# Side chains at the interface of a minibinder and a Bacteroidales virulence protein

The starting design was a helical, 79-residue minibinder set against a virulence protein from Bacteroidales.

Target: MKRETIIMDEYGKVTVPSDTANLWMSEAELLELFGVIAPTLRTTVKAVYKSGVLQSCEVERCIKQPNGYGVDVYALPMVVALAFRIGTPNAERVRNALLERLCLRKEKQLLWTFIRGSAYEC

Starting design: SSPKLKLEIYRRFMDKAGYHGLSEEEGKEIVREFLAAKTPKERQKVLKKLKRILEKKGMIVSPPLMEVLEVALKEIANS

The two are predicted to dock like this:
Amino acid sequence: MKRETIIMDEYGKVTVPSDTANLWMSEAELLELFGVIAPTLRTTVKAVYKSGVLQSCEVERCIKQPNGYGVDVYALPMVVALAFRIGTPNAERVRNALLERLCLRKEKQLLWTFIRGSAYEC
Amino acid sequence: SSPKLKLEIYRRFMDKAGYHGLSEEEGKEIVREFLAAKTPKERQKVLKKLKRILEKKGMIVSPPLMEVLEVALKEIANS
């Protein structure tokens, strides 16, 4: 299954995909994104569920990779919750990128919609 | 997870949102109202108010943006 992920490049620039409804990130991808070790991430995920901010049935899936093995992945709401709990510089970059990607003015949104409409009319 | 870290995370997030027109005072009021909201219905009213504020400032408030803002508010409220 093809899925979108948030990527940080070598310069620390965070790219958020346009199709956030199809955003699913594995533990390994989140460790790299946030710059934390596995115990820290796992403890933070547990804390999100314990707080009641999110429930696992809403934001967690197991998907099958091309090699046949399953991998657990997390949706955008969990990535956001983690970004607000993790105190690394990477997490701050993620928060800024999320805000920039999703905060569109009406003028910019109308232009973007027109461009996408043109691509679909082949 | 510490109170100082969460406060700093909030301050930096609100500074960035201010670039998009949400003043510090508007942000503080929304957080205060969200903390005071005890039911999902009350919380939805606060989110609707936030949406209206952003729309008045010329933003298109998409469902993904509202999802991000709701999670952010829940995280701050549970601090």

Binder helix 1 lay across target F84, L99 and C103, while helix 4 covered target V53, P77, V80, A81 and L102. The loop before helix 4 made backbone hydrogen bonds to target L104 and K106. All structures and binding outcomes here were computed, not measured. Each variant was compared with the reference, the best design up to that point.

## 1. E to F at position 75

Binder E75, in helix 4, rested against target V53 and formed a salt bridge with R85. Predicted binding was impaired, and the start remained the reference. The variant could not be placed reliably; perhaps the ring was too bulky for this site.

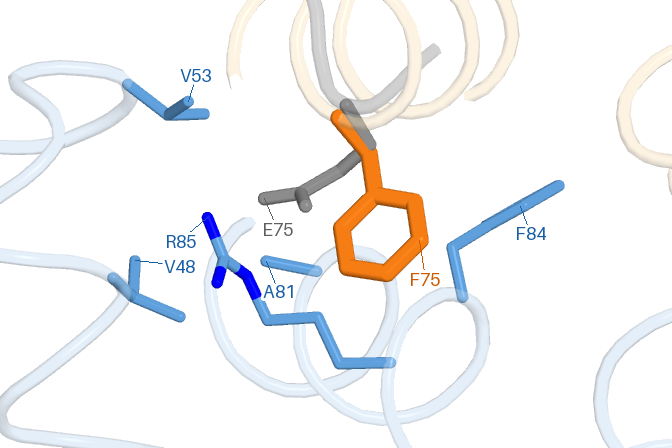
E75F overlaid on the earlier pose near target V53 and R85, with the old side chain gray, the new one orange and target residues blue. Each close-up shows one of several predicted models, with close polar atoms joined by dashes; some don't hold up in repeat predictions, and the text doesn't count them.

## 2. L to F at position 5, Y to I at position 19

In helix 1, L5 grazed target G87 and Y19 grazed target R105. The modelled hold was neither tighter nor looser, and neither mutation was kept. Both replacements stayed peripheral, which probably explains the indifference.

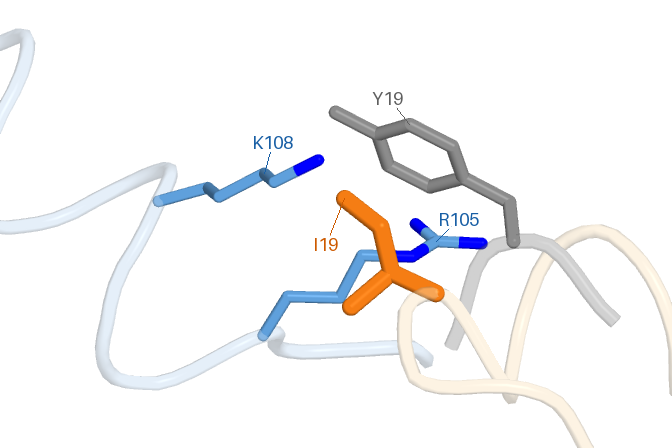
Y19I near target R105 and K108, with the old binder overlaid on the new pose.

## 3. V to Y at position 68

Binder V68 sat against target V80 and L102. Computed binding suffered, so valine stayed. No dependable pose emerged, but tyrosine was plausibly too large for this hydrophobic patch.

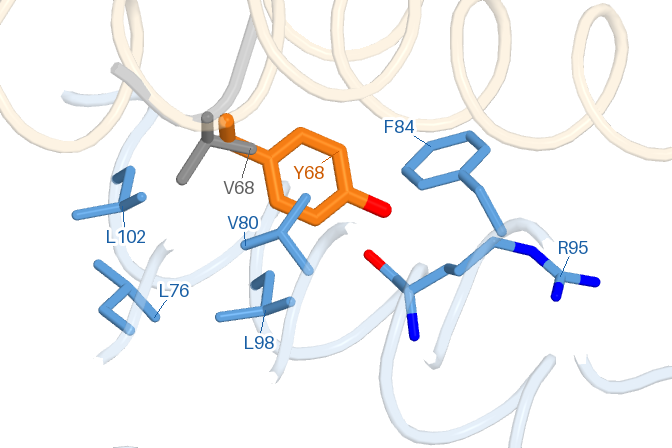
V68Y overlaid on the earlier pose near target V80, F84 and L102.

## 4. I to L at position 60, K to Y at position 74

Loop residue I60 paired its backbone with target L104 and touched R105, K106 and Q109; binder K74 touched target V53. The variant was predicted to perform worse than the reference and was dropped. Its placement was uncertain, and neither mutation could be blamed alone.

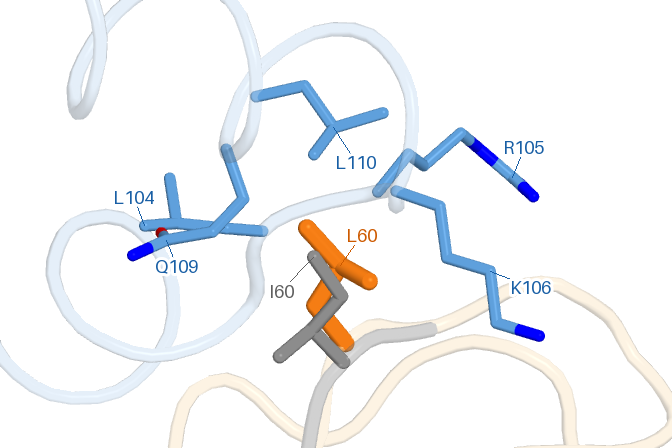
I60L overlaid on the earlier pose near target L104, K106 and Q109.

## 5. K to I at position 16, E to M at position 67

K16, in helix 1, lay against target N96 and L99, and E67, in helix 4, against target P77. The pair outperformed the reference in predicted binding and was carried forward.

I16 now met target F84, R95 and L99, while M67 reached target L76 as well as P77. Binder R12 also gained a hydrogen bond to the backbone of target F84. Nonpolar side chains probably suited these largely hydrophobic surfaces better than charges did, though the two contributions were not separated.

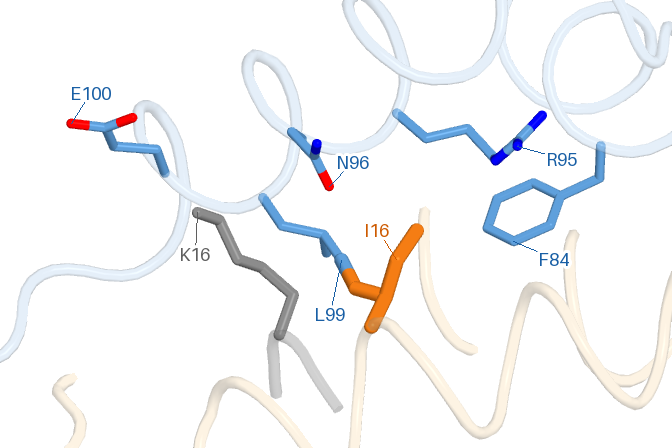
K16I beside target F84, R95 and L99.

## 6. I to M at position 16, G to E at position 58

Binder I16 contacted target F84, R95 and L99, and G58 bonded to the backbone of target K106. Predicted binding was essentially unchanged, so the reference stood. M16 still covered target F84 and L99, and E58 retained the backbone bond, which needs no particular side chain.

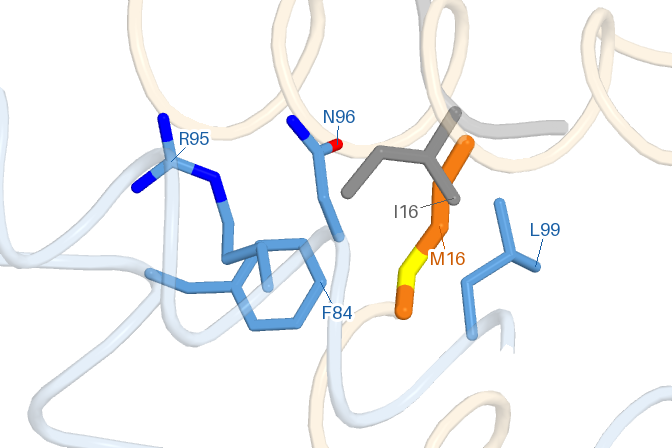
I16M beside target F84 and L99.

## 7. A to G at position 72, S to N at position 79

Binder A72 rested on target F84, while the terminal S79 only brushed target R85. The predicted hold became far tighter, making this the reference.

N79 hydrogen-bonded to target R85. G72 largely withdrew from target F84, and binder V71 came into contact with that ring. The longer reach of the amide, a resettling of helix 4, or both could account for the gain.

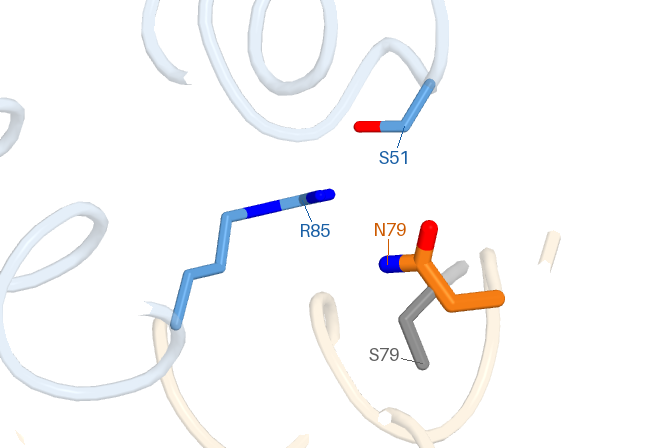
S79N beside target S51 and R85.

## 8. L to F at position 5, L to Q at position 65

Binder L5 now touched target R85, and L65 lay on target L102. Modelled binding was impaired, and the pair was discarded. F5 kept its contact, but Q65 only skimmed target L102, C103 and L104. Since F5 had been tolerated in variant 2, the likelier cause was a polar amide on a hydrophobic surface.

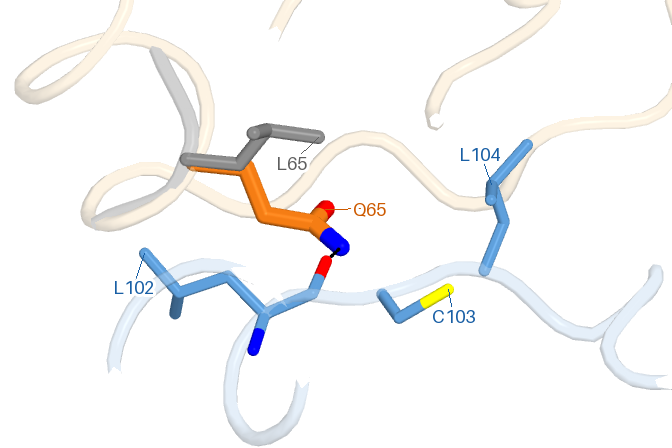
L65Q near target L102, C103 and L104, with the old binder overlaid on the new pose.

## 9. I to Y at position 9, I to Q at position 60

Binder I9 leaned on target F84, and I60 lay along target L104 and K106. In the prediction, this variant performed far worse than the reference and was not kept. It had no trustworthy pose; crowding at target F84 and lost nonpolar packing in the loop were both possible causes.

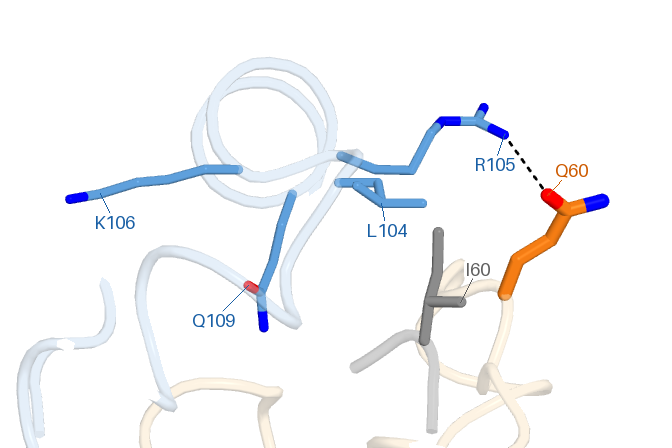
I60Q beside target L104, R105 and K106.

## 10. M to L at position 59, N to S at position 78

Binder M59 spanned target C103 to R105, while N78 touched target V53 and bonded to the backbone of S51. The pair roughly matched the reference in computed binding and was left behind. L59 kept only target C103, and S78 lost the hydrogen bond. New contacts from binder H20 and P64 may have compensated.

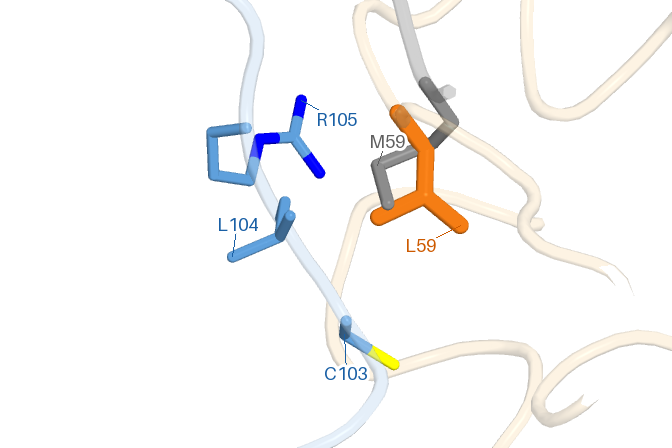
M59L beside target C103, L104 and R105.

## 11. R to S at position 12, E to Q at position 75

Binder R12 bonded to the backbone of target F84 and touched both F84 and the like-charged R95; binder E75 paired with target R85. Predicted binding was severely impaired, and the reference stood. No reliable pose was found. Serine lacks arginine's reach and glutamine lacks glutamate's charge, so two polar links may have weakened together.

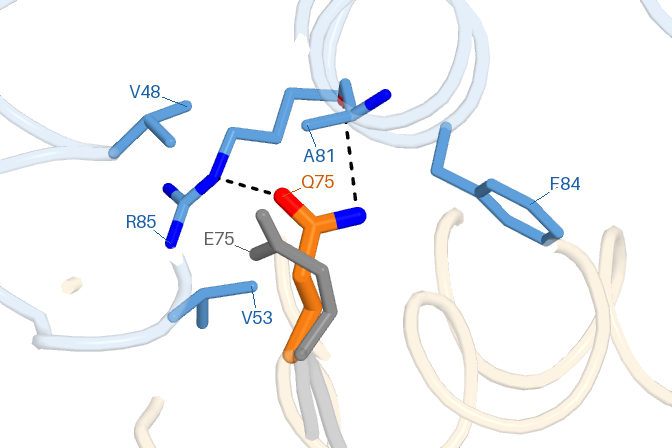
E75Q beside target V53 and R85.

## 12. V to M at position 71

Binder V71 nestled among target V80, A81 and F84. The modelled hold loosened, so valine stayed. M71 additionally reached target V53, L54 and P77, but binder E75 lost target V53, and binder N78 lost its bond to target S51. The longer side chain apparently made its contacts at its neighbours' expense.

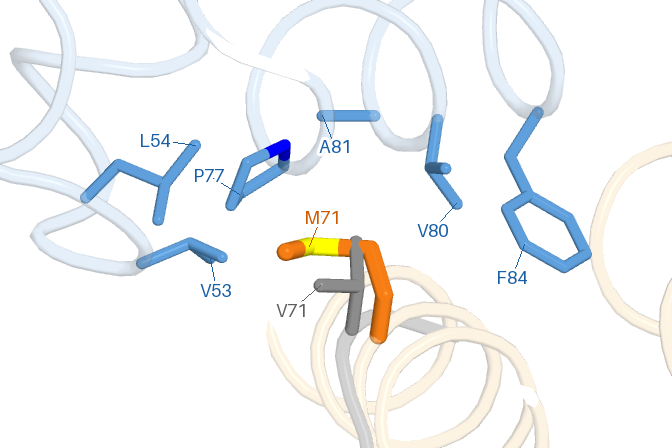
V71M among target V53, V80, A81 and F84.

## 13. H to L at position 20

H20, in helix 1, lay against target C103. Predicted binding improved greatly, and this variant became the reference.

L20 touched the same cysteine. Elsewhere, binder I16 regained target L99, and binder P64 picked up target L102 as binder V68 lost it. Leucine probably matched this nonpolar patch better than the polar imidazole, although the modest contact changes hardly explain the size of the gain.

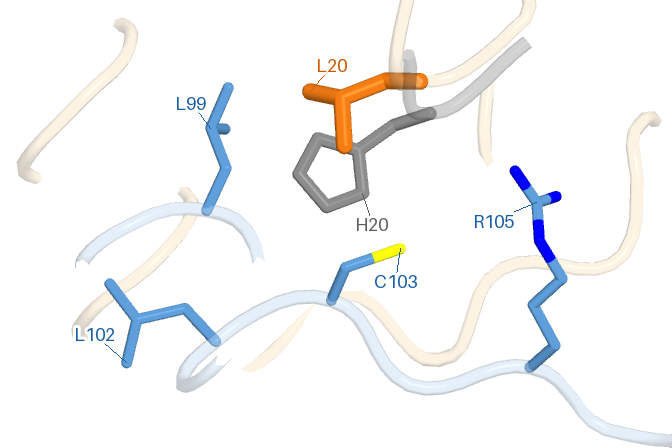
H20L beside target L99, L102 and C103.

## 14. V to A at position 71, E to D at position 75

Binder V71 contacted target V80, A81 and F84, one turn from the bridge between E75 and target R85. The variant was predicted to perform far worse than the reference and was dropped. Its pose was unresolved, but shortening both side chains may have left this face of helix 4 underpacked.

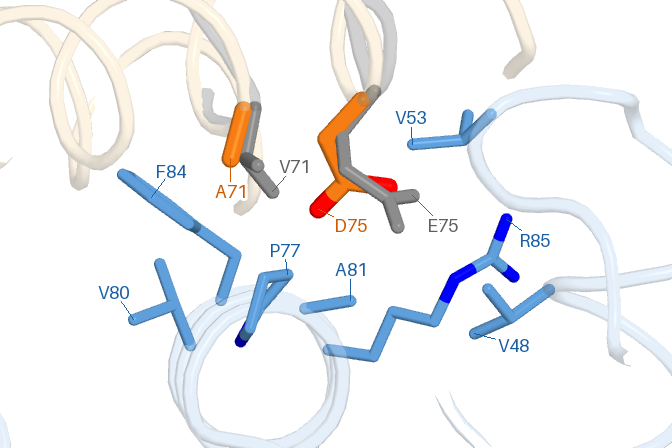
V71A and E75D overlaid on the earlier pose near target V80, F84 and R85.

## 15. E to D at position 55, E to G at position 75

E55, in helix 3, scarcely reached target K106, while E75 engaged target V53 and R85. The pair about matched the reference in predicted binding and was not adopted. G75 gave up its salt bridge, and D55 formed one with target K106. Either the new bridge compensated, or the old one was dispensable in this background.

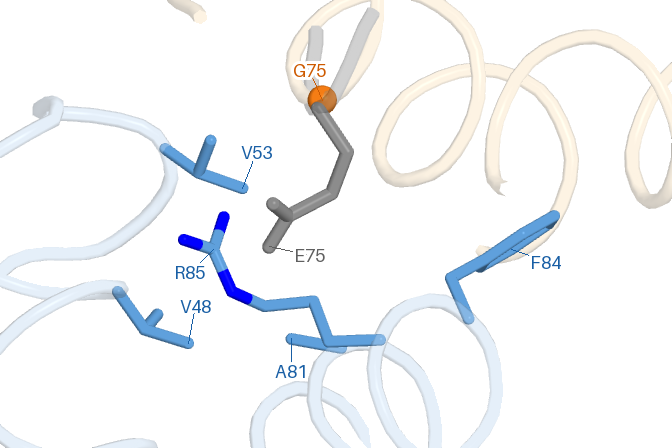
E75G beside target V53 and R85.

## 16. L to F at position 20, I to K at position 60

Binder L20 touched target C103, and I60 ran along target L104 to K106. Computed binding was impaired, so both residues stayed. F20 added target L99, but K60 lost the backbone bond and touched only target L104. Repulsion from target R105 and K106 was plausible, though the ring at position 20 may also have contributed.

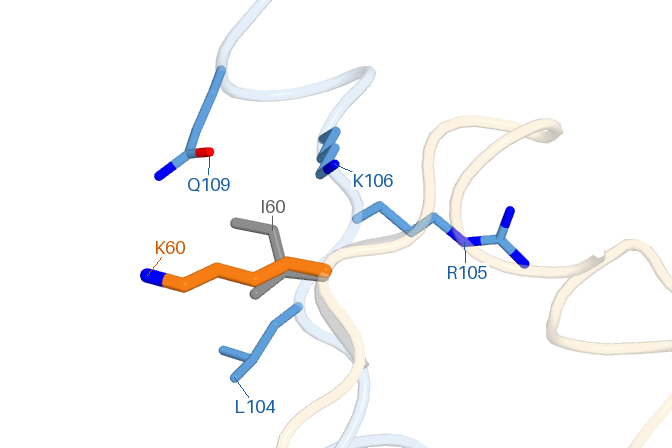
I60K beside target L104, R105 and K106.

## 17. L to K at position 5, K to R at position 57

Binder L5 rested on target R85, and K57 grazed target R105. The predicted hold was about the same, and the reference stood. Neither replacement made a lasting target contact, suggesting that both positions contributed little.

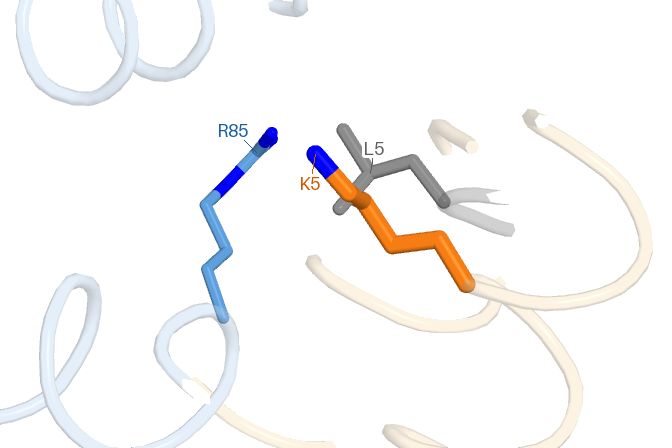
L5K beside target R85.

## What the target wants

The best design was variant 13, predicted to bind far better than the start. It carried I16, L20, M67, G72 and N79.

Final design: SSPKLKLEIYRRFMDIAGYLGLSEEEGKEIVREFLAAKTPKERQKVLKKLKRILEKKGMIVSPPLMMVLEVGLKEIANN

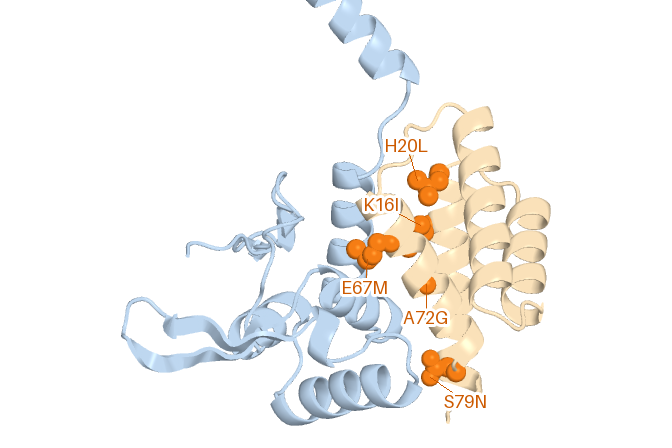
The final complex, with the target pale blue, the binder pale orange and side chains that differ from the start as orange spheres.

The predictions favored nonpolar side chains over the target's hydrophobic face: leucine at binder position 20 against target C103, isoleucine or methionine at 16 against target F84 and L99, and methionine at 67 against target L76 and P77. Of these, only L20 was tested alone. Size mattered in helix 4, where valine beat tyrosine at 68 and methionine at 71.

Around that core, they favored G72 together with N79, and keeping binder I9, R12, L65 and the backbone-paired I60, although this evidence came from paired mutations. Binder positions 5 and 57 appeared tolerant. Glutamate was the safest choice at 75, though glycine passed alongside D55. The predictions argued against extra bulk at 68, 71 or 75, polar replacements at 60 or 65, and shortening 71 and 75 together.